A minibinder against the acetylase RimI

The target was ribosomal protein S18 acetylase RimI from Arthrobacter.

Target sequence: MVPSFTLRPPLPSDVESLAVLHVRCWREAYGHLLPEEFFTEERLESRRRLWTMLTASAAAAPQGQTKAAQTIRVAEAAGEVVGFAGGGAPLDPEEAALGQNLSMLYLRQDFHGSGAGQALFDAVLPSGPAFLWVAKDNPRAQSFYRRNGFALDGTEDVLEDFGRITEARMVRR

Starting binder sequence: MIVYLQDSESGTPYVLFRKNGKATKYLNLDTEEYKDLPPGMTEEEAVEFIEKREGVNLFVDYT

Computed backbone of the complex, before any changes:
Amino acid sequence: MVPSFTLRPPLPSDVESLAVLHVRCWREAYGHLLPEEFFTEERLESRRRLWTMLTASAAAAPQGQTKAAQTIRVAEAAGEVVGFAGGGAPLDPEEAALGQNLSMLYLRQDFHGSGAGQALFDAVLPSGPAFLWVAKDNPRAQSFYRRNGFALDGTEDVLEDFGRITEARMVRR
Amino acid sequence: MIVYLQDSESGTPYVLFRKNGKATKYLNLDTEEYKDLPPGMTEEEAVEFIEKREGVNLFVDYT
Repeated sequence: MVPSFTLRPPLPSDVESLAVLHVRCWREAYGHLLPEEFFTEERLESRRRLWTMLTASAAAAPQGQTKAAQTIRVAEAAGEVVGFAGGGAPLDPEEAALGQNLSMLYLRQDFHGSGAGQALFDAVLPSGPAFLWVAKDNPRAQSFYRRNGFALDGTEDVLEDFGRITEARMVRR
Repeated sequence: MIVYLQDSESGTPYVLFRKNGKATKYLNLDTEEYKDLPPGMTEEEAVEFIEKREGVNLFVDYT
């Protein structure tokens, strides 16, 4: 049976589901790199704050964009939120020349290979010049972005307060 | 790179910008105003600086 999913904008009623999913996706992608002590109740509360802000901002816009001109989409299957993505104009003016920014792309692991990741990606990021940041220790995500025309540009940064994970920038021209 | 910040009292959202592990500037998402930070600040120093300058207490919310 092929998994069925739909895409839609996030709603304020999604906050708890998105917060839980966000932590789950971090655990699935980075749990082997992060100590169990990383996954605290404060991490979940932080996600609730983020999604409260993002869903309220998106709900106020005619096309579901946040105040920072980000398009956010949620993937839903069988009444459950299973993924989300965000993209749009870069918030950092110093990165504006790179094009559009893919700011988030997360998909529950049991939906990898279902087509939902590509659908989310396509829904939030137009064709043409773009950039993103991806964990260096996430080869699956990097392979996906390469198939979508991205390549590492040599820029990296360390996330001191996210387990000292190194992120690398990828660019599509 | 960006980090979301939120005033614990008012809910006012900010964005902190980082380059090479140092904070460079921040954005108030409600007013859409960018403000520069003194050079060389760590994330922690920048949060404290913004709290003092704006009169707020900030949650730090990574994406």

All structures and binding effects described here were computed, and none was measured.

(1) K25R had a predicted binding outlook that was likely neutral relative to the parent, meaning the best design so far, here the starting sequence. On the binder's third strand, Lys25 had formed salt bridges with target Asp92 and Glu94 and rested against Pro93 between them. Arginine kept the positive charge but only grazed target Asp92 and Pro93. Proximity to this acidic patch may therefore have mattered more than exact ion pairing. The mutation was not kept.

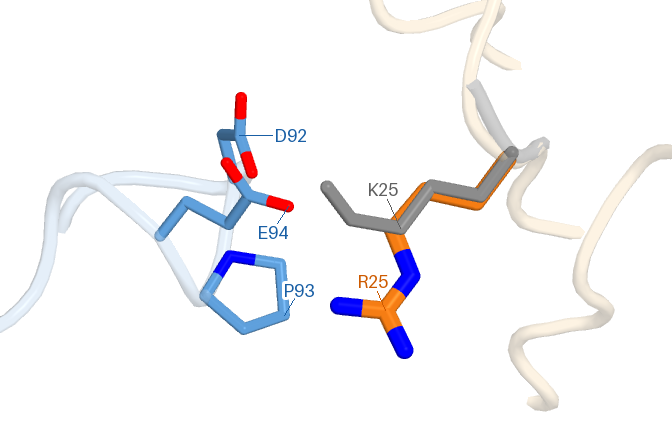
K25R beside target Asp92, Pro93 and Glu94, with the old side chain in gray, the new one in orange and target residues in blue. These views use one predicted model apiece and draw its polar contacts as dashes; a bond that most other predictions lack is treated as absent in the text.

(2) When D61R was modeled, the complex was greatly destabilized. Asp61, on the binder's fifth strand, had lain against target Ser46 and Arg49, hydrogen bonding to the serine and pairing with the arginine. The mutant could not be placed reliably on the target, so its contacts were unknown. A long, positive side chain facing target Arg49 plausibly brought both repulsion and crowding.

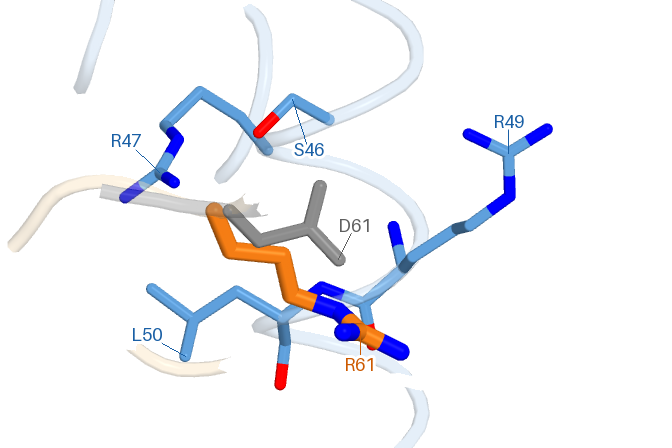
D61R with target Ser46, Arg47, Arg49 and Leu50.

(3) The Y62P mutant underperformed the parent in predicted binding. Binder Tyr62 had hydrogen bonded to target Arg47 through its backbone, and had both touched and hydrogen bonded to target Asp161. Proline merely brushed target Arg43 and Ser46. Elsewhere, binder Arg18 lost its links to target Asp157 and Val158, and binder Asp61 its packing against target Arg49. A new backbone hydrogen bond from binder Asn20 to target Asp157 apparently did not compensate.

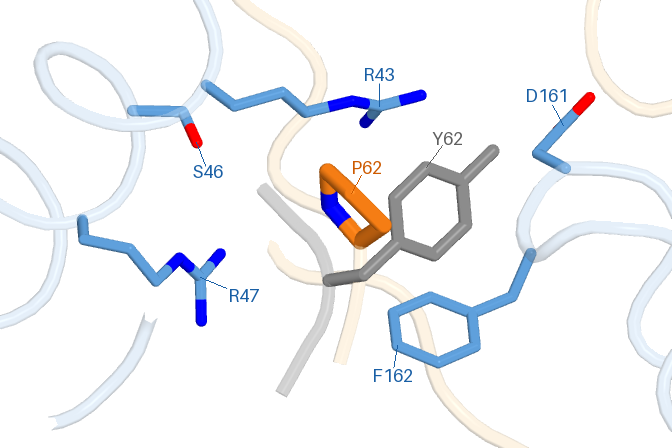
Y62P with target Arg43, Ser46, Arg47 and Asp161.

(4) Y62R left the binder's computed hold on the target about as it was. Arginine preserved the backbone hydrogen bond to target Arg47, replaced tyrosine's hydrogen bond to target Asp161 with a salt bridge, and lay against both that aspartate and its neighbor Phe162. This looked like an even exchange between side chains able to reach a carboxylate, and the parent was retained.

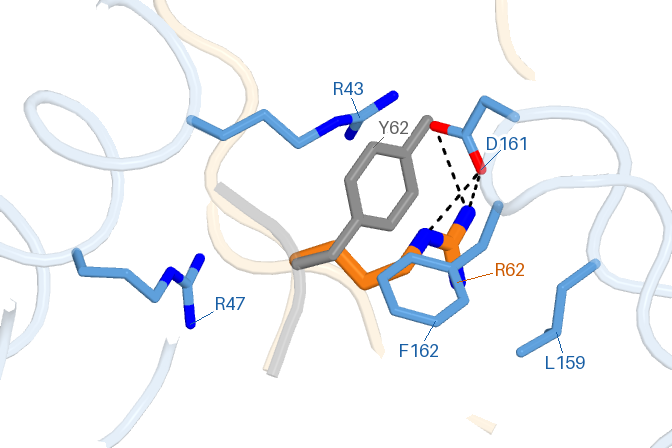
Y62R with target Arg47, Asp161 and Phe162.

(5) Following F17H, the binder was predicted to bind far more weakly. Phe17, on its second strand, had covered Leu91 and Asp92 in a target loop. No trustworthy arrangement of the complex emerged with histidine. Its smaller, more polar ring was probably a poor partner for the leucine, although there were no new contacts from which to confirm this.

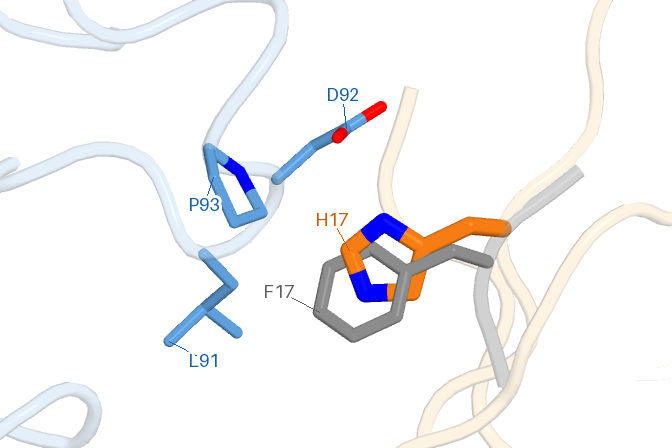
F17H with target Leu91, Asp92 and Pro93.

(6) For Y4F with D30E, the predicted binding outlook was likely negative. Tyr4, on the binder's first strand, had nestled against Leu50 and Met53 of a target helix, whereas phenylalanine met target Leu91 instead. In a binder loop, Asp30 had paired with target Lys67, but glutamate found no lasting partner. Contacts also shifted elsewhere, including a new salt bridge between binder Asp61 and target Arg47. This mutant alone could not divide the loss between its mutations.

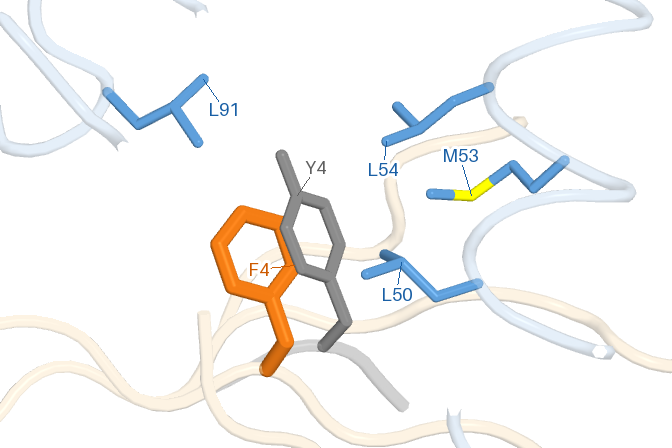
Y4F with target Leu50, Met53, Leu54 and Leu91.

(7) When D30E was modeled alone, the complex was destabilized. The salt bridge from binder Asp30 to target Lys67 gave way to a glancing contact. Since the charge was unchanged, the extra methylene probably put the carboxylate out of position. D30E could thus have contributed to the preceding loss, leaving the effect of Y4F unresolved.

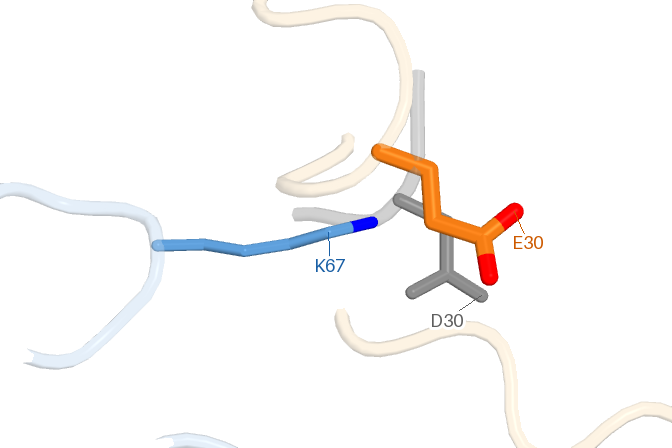
D30E with target Lys67.

(8) The Y4M mutant fell short of the parent in predicted binding. Where binder Tyr4 had engaged target Leu50 and Met53, methionine only skimmed the latter. Other contacts appeared, among them binder Gln6 with target Arg49, while binder Asp61 stopped packing against that arginine. A flexible hydrophobic chain seemed unable to replace the broad face of the tyrosine ring.

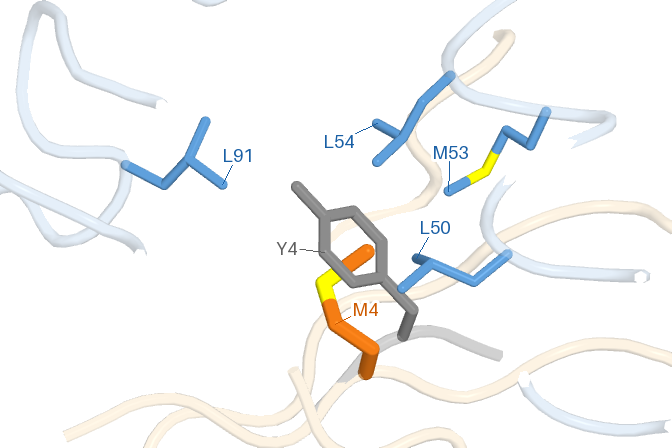
Y4M with target Leu50, Met53, Leu54 and Leu91.

(9) Y4L with K25N left the modeled hold looser than the parent's. Binder Leu4 scarcely reached target Leu50 and Met53, and neutral Asn25 gave up the lysine's salt bridges to target Asp92 and Glu94. Further losses included binder Val15 against target Leu91 and the backbone hydrogen bond from binder Gly21 to target Asp157. Reduced hydrophobic reach, lost charge or both could have been responsible.

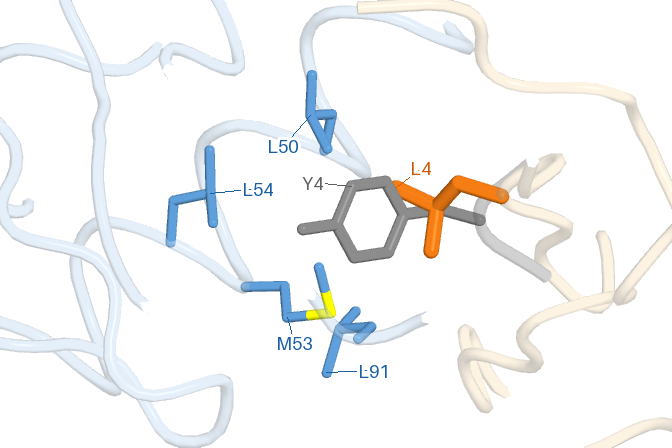
Y4L with target Leu50, Met53, Leu54 and Leu91.

(10) Following D61T, predicted binding was about as strong as before. Threonine surrendered aspartate's hydrogen bond to target Ser46 and salt bridge with target Arg49, but stayed against the serine and reached target Leu50. Binder Thr63 also met that leucine, while contacts near the binder's amino terminus were rearranged. A negative charge at position 61 thus appeared dispensable, perhaps because nonpolar contact could replace it. The starting sequence remained the parent.

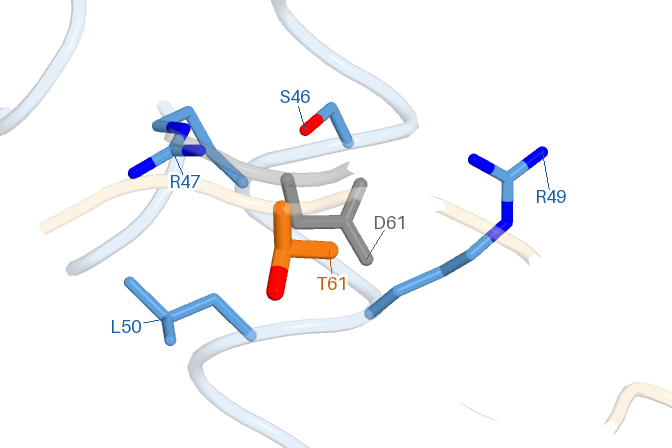
D61T with target Ser46, Arg47, Arg49 and Leu50.

(11) For D61L with Y62P, the predicted binding outlook was likely positive. In place of aspartate's polar bonds, binder Leu61 fitted against target Ser46, Arg49 and Leu50. Binder Pro62 lacked tyrosine's contacts with target Asp161, but kept the backbone hydrogen bond to target Arg47 and leaned on that residue. Binder Tyr4 and Leu29 also reached target Ala68, and binder Thr63 met target Leu50, although binder Pro13 left target Met53. Since Y62P alone had been unfavorable, leucine may have outweighed its cost or helped seat the stiffer backbone along the target helix; D61L was never tried separately. The double mutant became the parent.

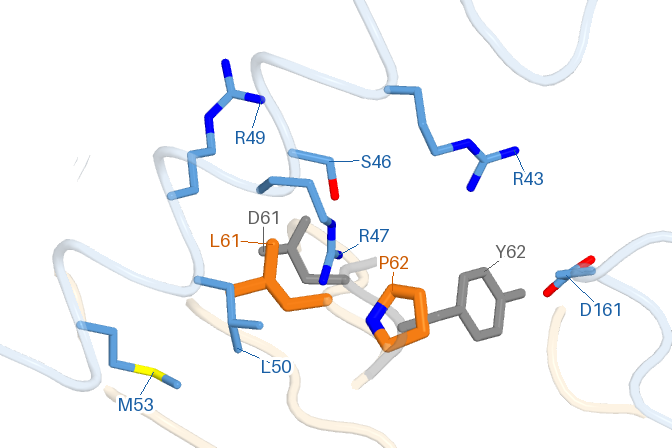
D61L and Y62P with target Ser46, Arg47, Arg49, Leu50 and Asp161.

(12) When I2V and L61F were modeled together, the complex was greatly destabilized. Binder Ile2 had only grazed target Leu91, and valine made no persistent contact. Binder Phe61 kept target Arg49 and Leu50 but exchanged Ser46 for Met53, farther along the helix. Binder Thr63 lost its backbone hydrogen bond to target His22 and its contact with target Met104, and binder Arg18 its bond to target Val158. The bulky ring may have displaced the end of the binder chain, but a contribution from I2V could not be excluded.

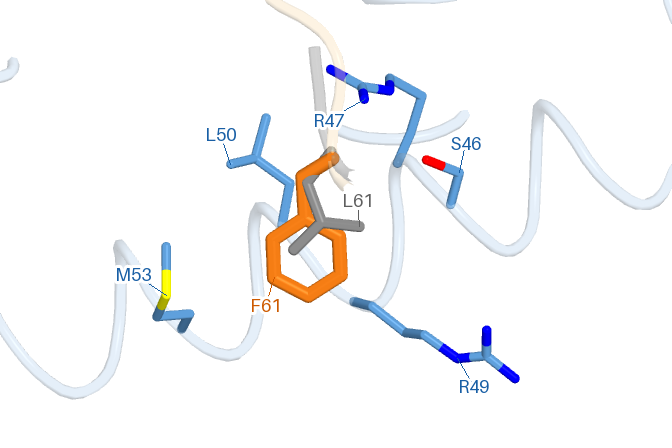
L61F with target Ser46, Arg49, Leu50 and Met53.

(13) The mutant carrying F17Y and D30E underperformed the parent in predicted binding by a wide margin. Binder Tyr17 retained the ring's contacts with target Leu91 and Asp92, added Pro93, and hydrogen bonded to the Leu91 backbone. However, binder Tyr34 lost its own bond to that backbone, suggesting competition between the hydroxyls, and binder Lys25 lost its salt bridge with target Asp92. Binder Glu30 again hardly met target Lys67. Because D30E had been unfavorable in the earlier parent, the loss could not be assigned to F17Y alone.

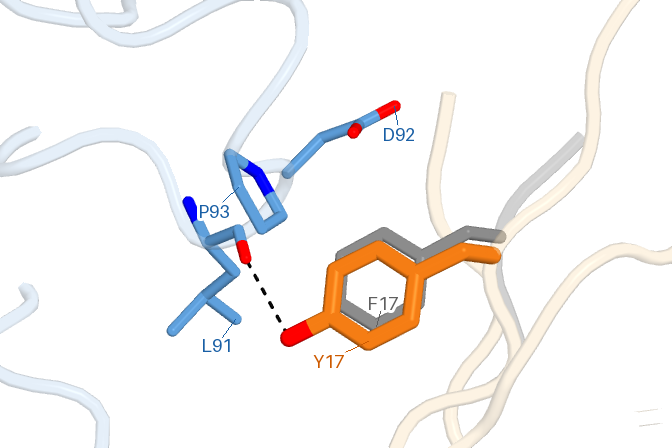
F17Y with target Leu91, Asp92 and Pro93.

(14) F59N loosened the binder's computed hold on the target. Both phenylalanine and asparagine at this fifth-strand position touched target Arg49, so the change of partners lay elsewhere: binder Tyr4 parted from target Leu50, and binder Leu61 from target Ser46. An aromatic ring offers arginine a wider surface than a small amide does, and may have steadied the surrounding packing.

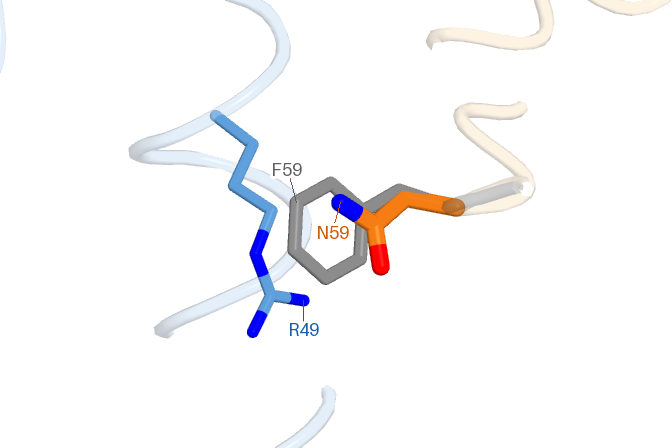
F59N with target Arg49.

(15) Following E32R, the binder was predicted to bind more strongly. Glu32, on its fourth strand, had had no regular partner, whereas arginine hydrogen bonded to the backbone of target Lys67. Binder Leu29 also settled against that lysine, while binder Met1 lost contact with target Asp157. Arginine's reach and its ability to donate a hydrogen bond to a backbone carbonyl probably explained why a positive residue suited a site beside a lysine. The mutation was carried forward.

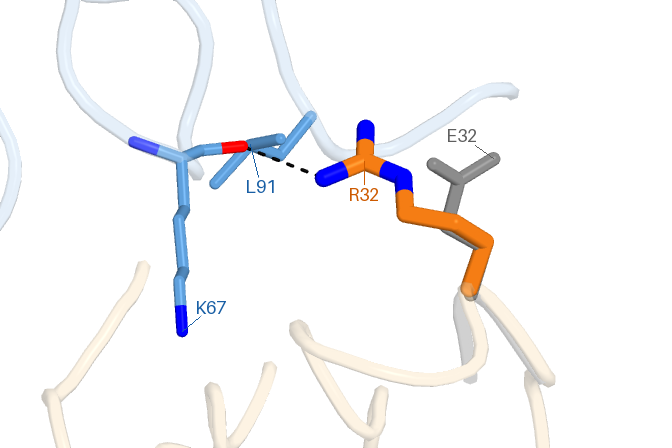
E32R with target Lys67 and Leu91.

(16) N57T had a likely positive outlook for predicted binding. Neither asparagine nor threonine in this binder loop made sustained contact with the target, so direct contacts did not explain the gain. Binder Met1 acquired a backbone hydrogen bond to target Glu167, and binder Ile2 closed against target Leu91, possibly through an indirect adjustment of the binder's seating. This mutant became the parent.

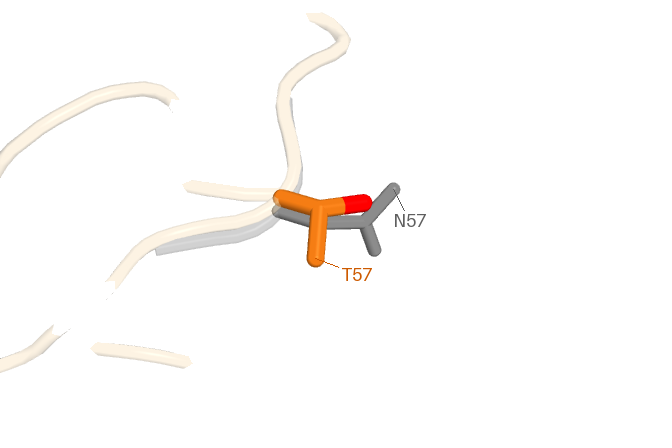
N57T, with no target residue near enough to be drawn.

(17) When R18I and L61D were modeled together, the complex was greatly destabilized. Arg18, on the binder's second strand, had formed a salt bridge with target Asp157, which isoleucine only brushed. Binder Asp61 hydrogen bonded to target Ser46 and the Leu50 backbone, but of leucine's packing partners kept only Leu50. Binder Met1, Ile2 and Tyr4 also lost contacts with target Glu167, Ser103 and Leu54, respectively. The missing ion pair and reduced nonpolar packing may both have contributed, and neither mutation was kept.

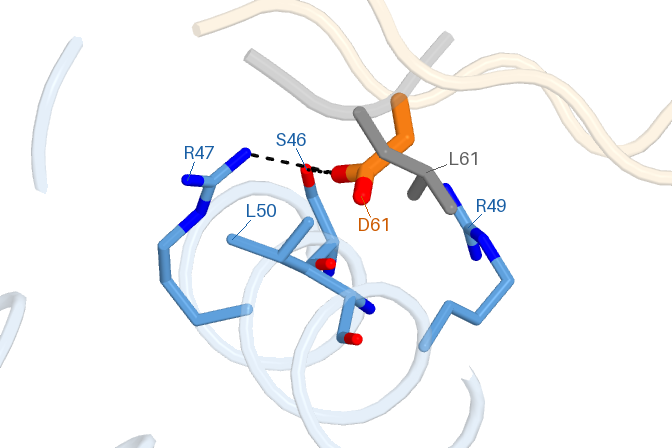
L61D with target Ser46, Arg47, Arg49 and Leu50.

The best design overall was mutant 16, which combined E32R, N57T, D61L and Y62P. Its predicted binding was far better than that of the starting sequence, and its interface was modeled with confidence.

Final binder sequence: MIVYLQDSESGTPYVLFRKNGKATKYLNLDTREYKDLPPGMTEEEAVEFIEKREGVTLFVLPT

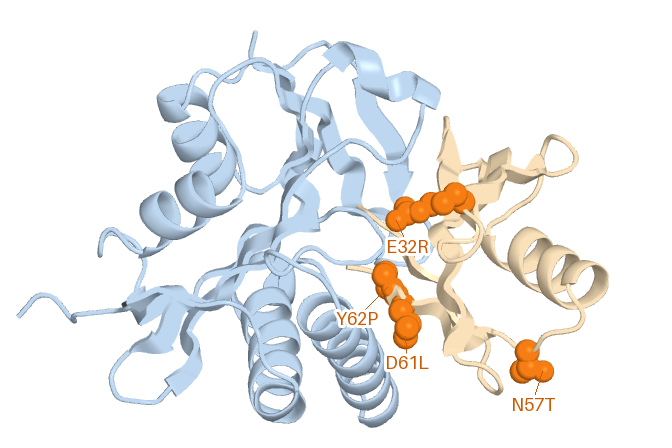
The whole final complex, with the target in pale blue, the binder in pale orange and side chains that differ from the start as orange spheres.

The predictions favored broad, well-fitted side chains along the target helix from Ser46 to Leu54: tyrosine at binder position 4, phenylalanine at 59, and leucine at 61 together with proline at 62. Next to these, the backbone of binder Thr63 hydrogen bonded to target His22 and Tyr106. Around target Leu91, the preferred arrangement placed binder Ile2, Val15 and Phe17 against the leucine, with binder Tyr34 bonding to its backbone.

Among polar residues, the favored design paired binder Arg18 with target Asp157 and set binder Lys19 and Lys25 at the acidic patch of target Asp92 and Glu94, with arginine tolerated at position 25. Target Lys67 was best served by a short acid at binder position 30 for its charge and an arginine at 32 for its backbone. Threonine was preferred at binder position 57 without a direct partner.

The predictions argued against methionine at binder position 4, histidine at 17, glutamate at 30, asparagine at 59, arginine at 61, and proline at 62 while Asp61 remained. Y4F, Y4L, K25N, I2V, L61F, F17Y, R18I and L61D appeared only in unfavorable pairs, so the case against each was less certain.